# Side-chain recognition between a nanobody and the nicking enzyme V.NaeI

The surface in question on V.NaeI (Vsr), a type II nicking enzyme from Lentzea aerocolonigenes, is largely helical. Aromatic side chains lie at one end, followed by a stretch rich in arginine and lysine with a few acidic residues among them. Neighbouring strands and loops complete the patch, which is covered by a 120-residue nanobody.

Target sequence: MSDKSSRAAARARAHASGTYPAPLNAGRSRNMQANRRSGTKPEAALRSALFKLGYRYRKDFLLRLGDGVKVKPDIVFTARKVAVFIDGCFWHVCPDHGRQPTTNEWYWSPKLRRNVERDRTVNQSLTNAGWRVLRVWEHEELQDAVAAVVDTLHHLEHGFDTSAED

Starting nanobody: DVQLVESGGGLVQAGGSLRLSCAASGFTFSEVYMLWGRQAPGKGREWVSDISVSGGSTYYASSVKGRFTISRDNAKNTLYLQMNNLKPEDTALYYCVKDSYDGTTYEDSWGQGTQVTVSS

Backbone model:
């Protein structure tokens, strides 16, 4: 239990702190590549899984926040004010669009800083507007992403914080 | 389709100033972070500066901080770079760059550039 919570917290901290996590799972890479080859994007897979479980949401719904920030989360639960983002992995963010693992630091360093700043700004703006924000990496297993969304919605319905999720 | 057209480059003596402009079209300018990049002769590309969608956050390479000012006018879909106290090492082709931020595409779009030449 604590190991799973520690890994989730580490991912959240790395994302928020501007540390871009390296890809950790070659098997999960194949799953993501299979989705791309089938034409199924990670957000479409998550949306379909949630819909089959009986959840209803808005996709690509534009939120206009009061500080001039506009954002389109991948999944929006308007009644519960939950916004879900599926963040692209390392191999999807490259100015050269190269397949080689070589990275130009002149590109990566400011790009990663901008992404983190943008994520932080969006998270803050959504939180200030009363939204719960959930960010999921596209390299995560679909079932784990579904569980994270369901846990977030279930927690809000019961009005209790279950941050020690199991 | 994305179009980024830089202008305002030219030949200037060291210590002088120039203001670069970039006219943007083919996307919603006010929703996108914008950047300036450059490439000096015989060197690789260098990030120079970037600006958030509102203009509230700006960042600069250490080599230009305090001398260059990035700004944007969202009503005119225009990005600017005010370059003061120019040095010969600022000689480069300057590019307007549209940042990409989505879950499926991370490619930035680059203009054709405007030449800045600083004579000593």
């Amino acid at each position: 239990m604590s190991d799973k919570s520690s890994r989730a917290a580490a991912r959240a901290r790395a994302h928020a702190s501007g540390t871009y996590p390296a890809p950790l799972n070659a098997g999960r890479s194949r799953n993501m590549q299979a989705n791309r080859r089938s034409g199924t994007k990670p957000e479409a897979a998550l949306r379909s899984a949630l819909f089959k479980l009986g959840y209803r949401y808005r996709k690509d719904f534009l939120l206009r926040l009061g500080d001039g920030v506009k954002v389109k989360p991948d999944i929006v639960f308007t009644a519960r004010k939950v916004a879900v983002f599926i963040d692209g992995c390392f191999w999807h963010v490259c100015p050269d669009h190269g397949r080689q693992p070589t990275t130009n630091e002149w590109y990566w360093s400011p790009k990663l800083r901008r992404n983190v700043e943008r994520d932080r700004t969006v998270n803050q703006s959504l939180t200030n507007a009363g939204w719960r924000v959930l960010r999921v990496w596209e390299h995560e297993e679909l079932q784990d992403a579904v569980a994270a969304v369901v846990d977030t919605l279930h927690h809000l319905e019961h009005g209790f914080d279950t941050s020690a999720e199991d | 389709d994305v179009q980024l057209v830089e202008s305002g480059g030219g030949l200037v003596q060291a210590g002088g100033s120039l203001r670069l402009s970039c006219a943007a079209s083919g996307f919603t300018f006010s929703e996108v972070y914008m950047l300036w990049g450059r490439q000096a002769p015989g060197k690789g590309r260098e990030w120079v500066s970037d600006i958030s969608v509102s203009g509230g956050s700006t960042y600069y390479a250490s080599s230009v901080k305090g001398r260059f000012t990035i700004s944007r006018d969202n009503a005119k879909n225009t990005l600017y770079l005010q370059m003061n106290n120019l040095k010969p090492e600022d000689t480069a082709l300057y590019y307007c760059v549209k940042d990409s931020y989505d879950g499926t595409t991370y490619e930035d779009s680059w203009g054709q550039g405007t030449q800045v030449t600083v004579s000593s």

Numbering runs sequentially along each chain and follows no antibody scheme. All structures and effects on binding described here are computed, not measured.

In the starting complex, the binder's Asp50, Asp99 and Asp108 form salt bridges with a cluster of target residues: Lys111, Arg113, Arg114 and Arg118. The nanobody framework rests against the target's Trp106 and Pro110. Each mutant is built on the current lead, the best design so far, and compared with it.

## V53F

With V53F, the starting design is predicted to be roughly matched as a binder. Val53, in CDR2, has no steady partner, whereas phenylalanine reaches the target's Arg118. The pose shifts, and the binder's Glu31 gains contacts with target Arg64 and Gly68, while some packing against target Lys70 and Arg114 is lost. Gains and losses may cancel, and the mutation is not kept.

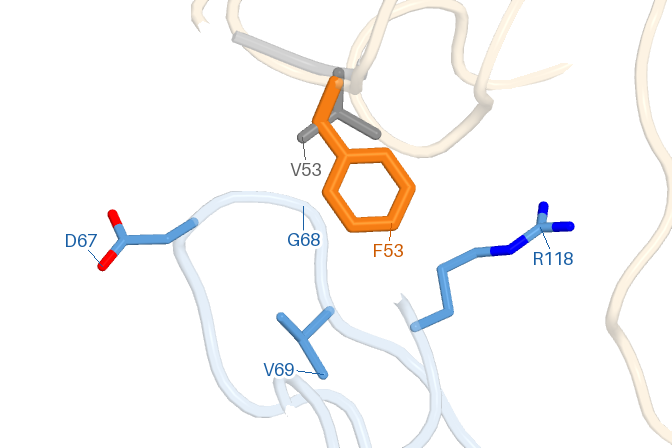
V53F beside target Asp67, Gly68, Val69 and Arg118, with the old side chain gray, the new one orange and target residues blue. Only one of the repeated predictions is pictured each time, with dashes for its possible hydrogen bonds; some don't hold up in repeat predictions, and the text doesn't count them.

## V53Y

Once V53Y is made, the modelled interaction is strengthened. Where valine made no lasting contact, tyrosine lies against the target's Gly68, Val69 and Arg118. The pose shifts and the binder's Glu31 gains the same contacts as with phenylalanine, this time without the losses. The longer, polar-tipped side chain seems better suited to spanning the gap between loop and helix. This mutant becomes the current lead.

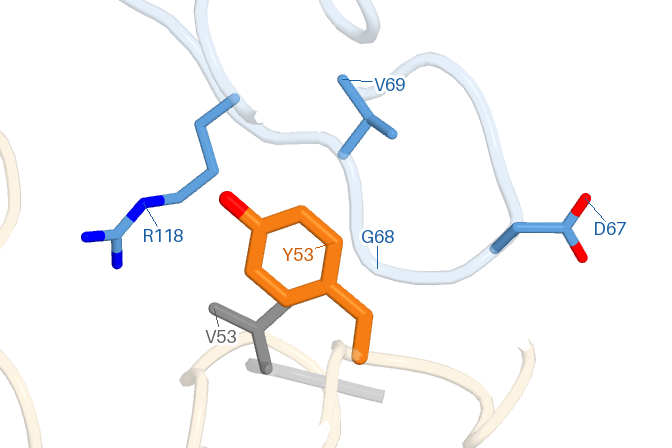
V53Y with target Asp67, Gly68, Val69 and Arg118.

## L35W and D50W

For L35W with D50W, the prediction is far worse binding. In the current lead, Leu35 of CDR1 touches the target's Arg114, and Asp50 of CDR2 pairs with both Arg113 and Arg114. The mutant cannot be placed reliably, so its contacts are unknown. Lost charge pairing and crowding by two indole rings are plausible causes, but the mutations cannot be judged separately. Neither is kept.

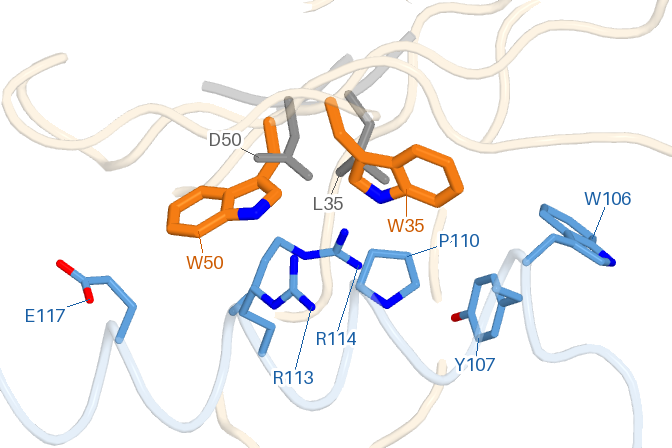
L35W and D50W with target residues including Pro110, Arg113, Arg114 and Glu117.

## L35Y and D102E

With L35Y and D102E applied, binding is expected to be enhanced. Tyr35 retains leucine's contact with the target's Arg114, and the binder's Tyr33 now also rests on target Glu117. In CDR3, position 102 trades glancing contacts with target Trp91, His92 and Asn115 for an equally faint one with Lys70. An aromatic face may suit the flat guanidinium group of arginine, although neither mutation is tested alone. Both enter the current lead.

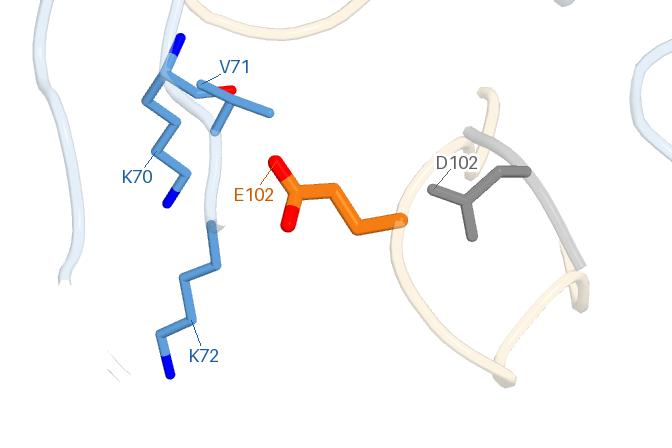
D102E with target Lys70, Val71 and Lys72.

## S100F

If S100F is made, predicted binding is comparable. This CDR3 residue hydrogen-bonds to the target's Lys111 through its backbone, which phenylalanine does as readily as serine. In a shifted pose, the binder's Glu102 engages target Trp91 and His92, but its Glu31 and Tyr33 give up contacts. The ring itself finds no partner, and serine stays.

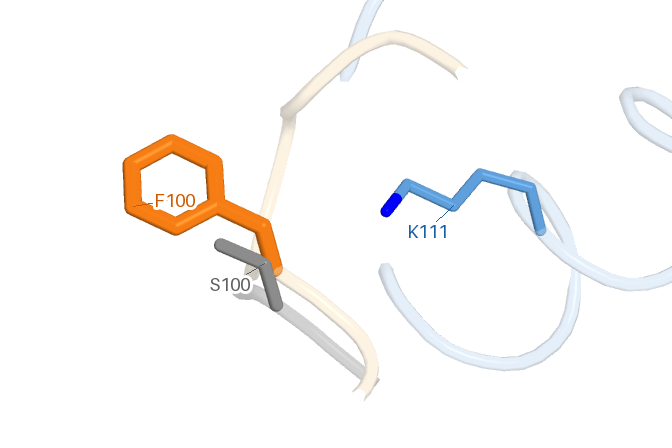
S100F with target Lys111.

## V32M and S52R

Together, V32M and S52R are predicted to impair binding. Position 32 in CDR1 has no steady contact as either valine or methionine. In CDR2, Ser52 only grazes the target's Glu117, while arginine hydrogen-bonds to target Thr121.

The pose shifts and further hydrogen bonds form, but the binder's Glu31 leaves target Arg64 and Gly68, and its Tyr33 leaves target Glu117. Similar losses are tolerated with S100F, so the contacts do not fully explain the decline. The pair is dropped.

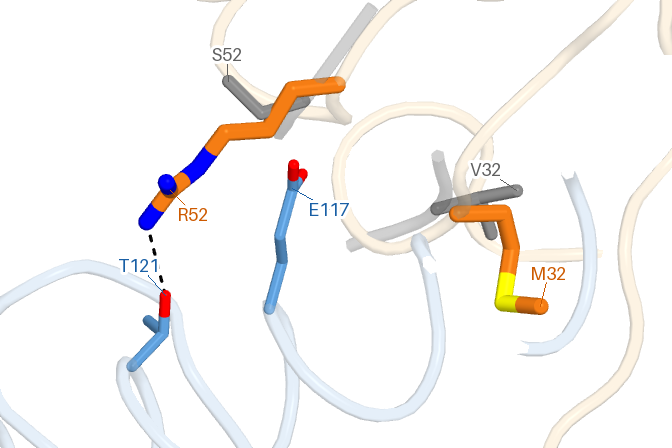
V32M and S52R with target Glu117 and Thr121.

## E102D and D108L

If E102D and D108L go ahead, the current lead is predicted to remain by far the better binder. Its Asp108, in CDR3, forms a salt bridge with target Lys111 and both touches and hydrogen-bonds to target Tyr107, whereas its Glu102 merely brushes target Lys70. No dependable pose emerges for the mutant. Leucine can make neither polar interaction, and earlier leads tolerate Asp102, so D108L is the likelier cause. Both are set aside.

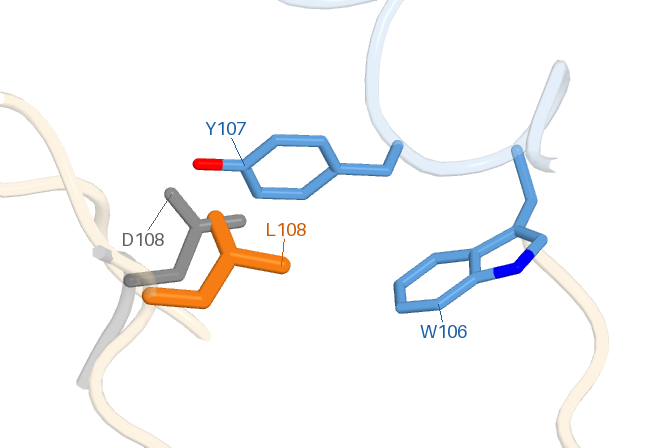
D108L with target Trp106 and Tyr107.

## D99N and E102D

Once D99N and E102D are made, the computed interaction is severely undermined. Asp99 in CDR3 pairs with the target's Lys111, Arg114 and Arg118, while the binder's Glu102 is peripheral. Asparagine keeps the shape of aspartate without its charge, which suggests that this basic cluster needs an anion. The second mutation and the lack of a trustworthy pose leave that an inference. The current lead stands.

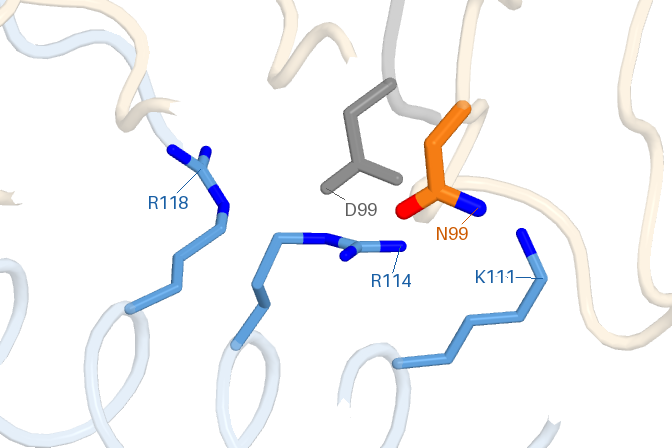
D99N with target Lys111, Arg114 and Arg118.

## V32Y and T104S

For V32Y with T104S, the computed verdict is better binding. Unlike the disengaged valine, Tyr32 lies against the target's Lys70 and hydrogen-bonds to it. Position 104 in CDR3 goes from no steady contact to a light touch on target Trp91. Tyrosine offers lysine a ring and a hydroxyl, which valine and methionine both lack. That may explain the gain, though a contribution from Ser104 cannot be excluded. Both mutations are carried forward.

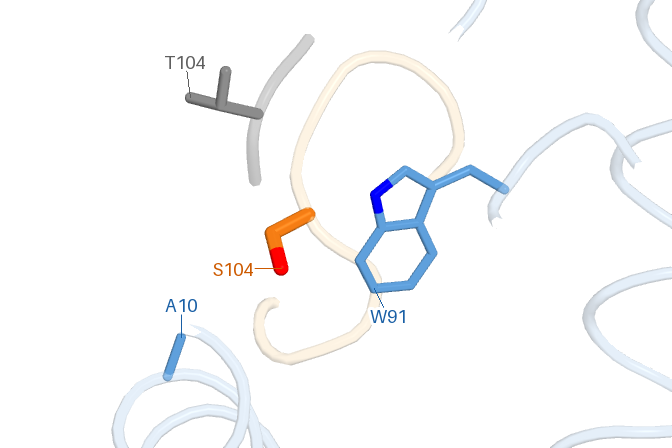
T104S with target Ala10 and Trp91.

## S100D

With S100D applied, predicted binding is essentially maintained. The backbone hydrogen bond to the target's Lys111 persists, but the new carboxylate forms no salt bridge with it. A shift in pose brings the binder's Gln39 and Gly42 against the target's N-terminal region and breaks the bond from binder Ser57 to target Glu117. Proximity to a lysine is apparently not enough to make an acid useful, and the mutation is not kept.

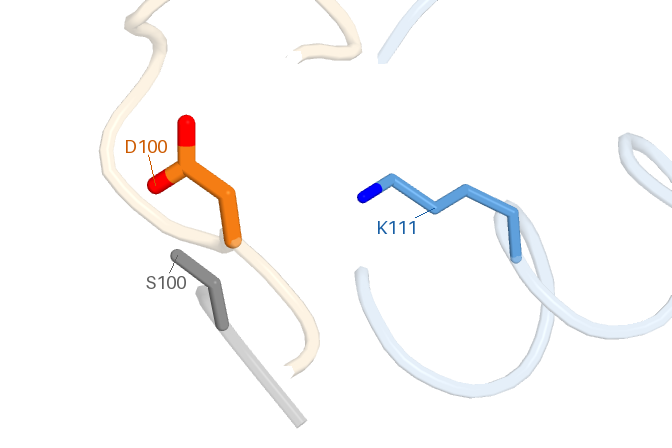
S100D with target Lys111.

## D99P and S104T

If D99P and S104T are made, binding is expected to be far poorer. Proline removes the carboxylate that pairs with target Lys111, Arg114 and Arg118, and it may also distort the CDR3 backbone. Ser104 only skims target Trp91, and threonine is tolerated there in earlier leads. The mutant has no reliable bound structure, but suspicion again falls on the loss of Asp99. Both mutations are discarded.

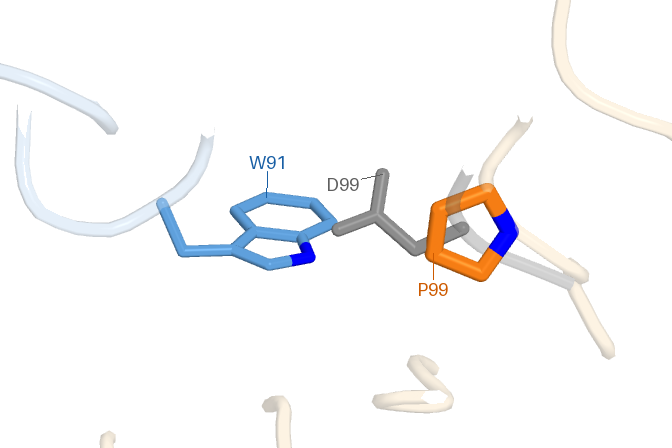
D99P, with target Trp91 drawn.

## S100V

S100V makes little difference to predicted binding. Valine keeps serine's backbone hydrogen bond to the target's Lys111 and adds no contact of its own. Further along CDR3, Gly103 and Tyr106 pick up contacts with target Trp91, Tyr107 and Trp108, without evident benefit. The current lead is unchanged.

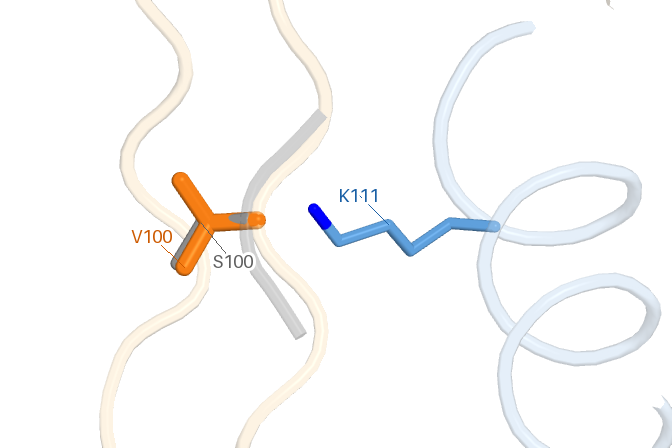
S100V with target Lys111.

## S100T

With S100T, the current lead is predicted to be outperformed. Threonine retains the backbone bond to the target's Lys111 and adds one from its side chain, while the backbone of binder Gly103 also engages that lysine. Valine is branched and serine has a hydroxyl, but only threonine has both features, so the branch may hold the hydroxyl in a useful orientation. This mutant becomes the current lead.

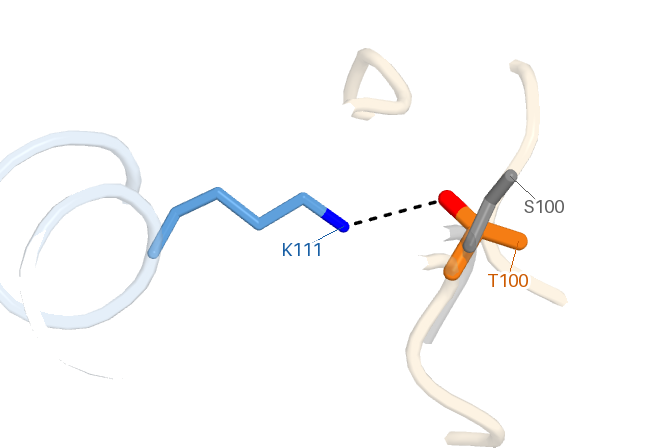
S100T with target Lys111.

## S57E and T105F

S57E with T105F is expected to impair binding. In CDR2, Ser57 hydrogen-bonds to the target's Glu117, and glutamate replaces that bond with a close approach of like charges. In CDR3, Phe105 keeps threonine's packing and backbone bond with target Tyr107 and also reaches target Tyr20, Pro21 and Trp106.

Elsewhere, the binder's Tyr59 and Tyr101 gain contacts while its Tyr33 and Glu102 lose some. Charge repulsion plausibly outweighs the added packing, although the two effects are not separated. Neither mutation is kept.

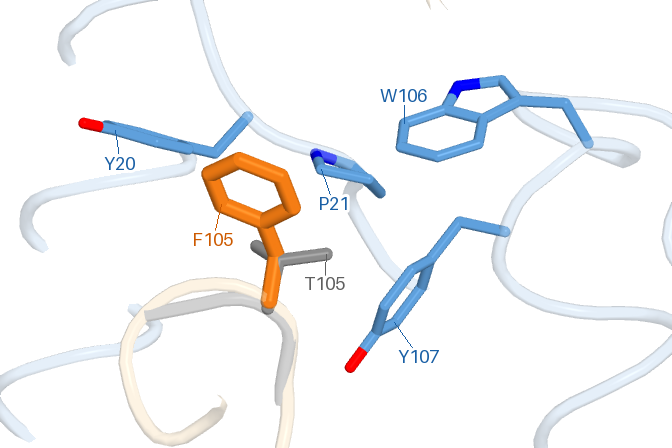
T105F with target Tyr20, Pro21, Trp106 and Tyr107.

## The resulting design

The best design overall is the S100T mutant, which also carries V32Y, L35Y, V53Y, D102E and T104S. It is predicted to bind far better than the starting nanobody, and its interface is modelled with confidence.

Final sequence: DVQLVESGGGLVQAGGSLRLSCAASGFTFSEYYMYWGRQAPGKGREWVSDISYSGGSTYYASSVKGRFTISRDNAKNTLYLQMNNLKPEDTALYYCVKDTYEGSTYEDSWGQGTQVTVSS

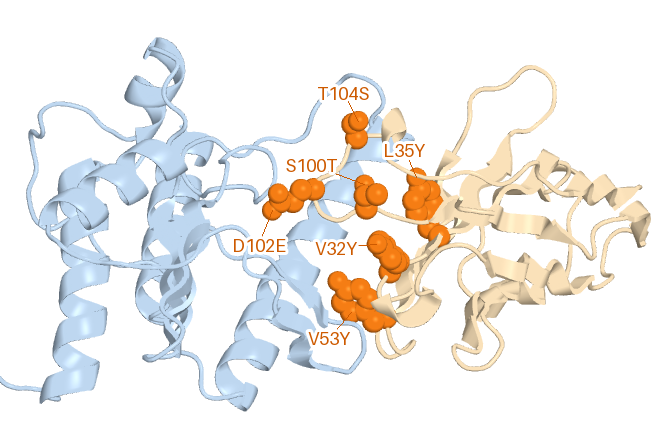
The whole final complex, with the target pale blue, the binder pale orange and side chains that differ from the start as orange spheres.

## What V.NaeI wants from a binder

The predictions favor aspartates at binder positions 50, 99 and 108, facing the target's Lys111, Arg113, Arg114 and Arg118. Every mutant lacking one fares far worse, though each also carries a second mutation. Beside this charged core, the binder's Arg45, Trp47 and Trp110 cover target Trp106 and Pro110, but alternatives there are untested.

Around the core, the favored designs use tyrosine: at position 32 against target Lys70, at 35 against target Arg114, and at 53 between target Gly68, Val69 and Arg118. Small hydroxyl-bearing residues suit two other sites, with binder Thr100 bonding to target Lys111 and binder Ser57 to target Glu117.

The predictions argue against neutralizing the core aspartates and, less firmly, against an acid at position 57 or an arginine at 52. Extra contacts alone are a poor guide, since several mutants gain them with no improvement in predicted binding.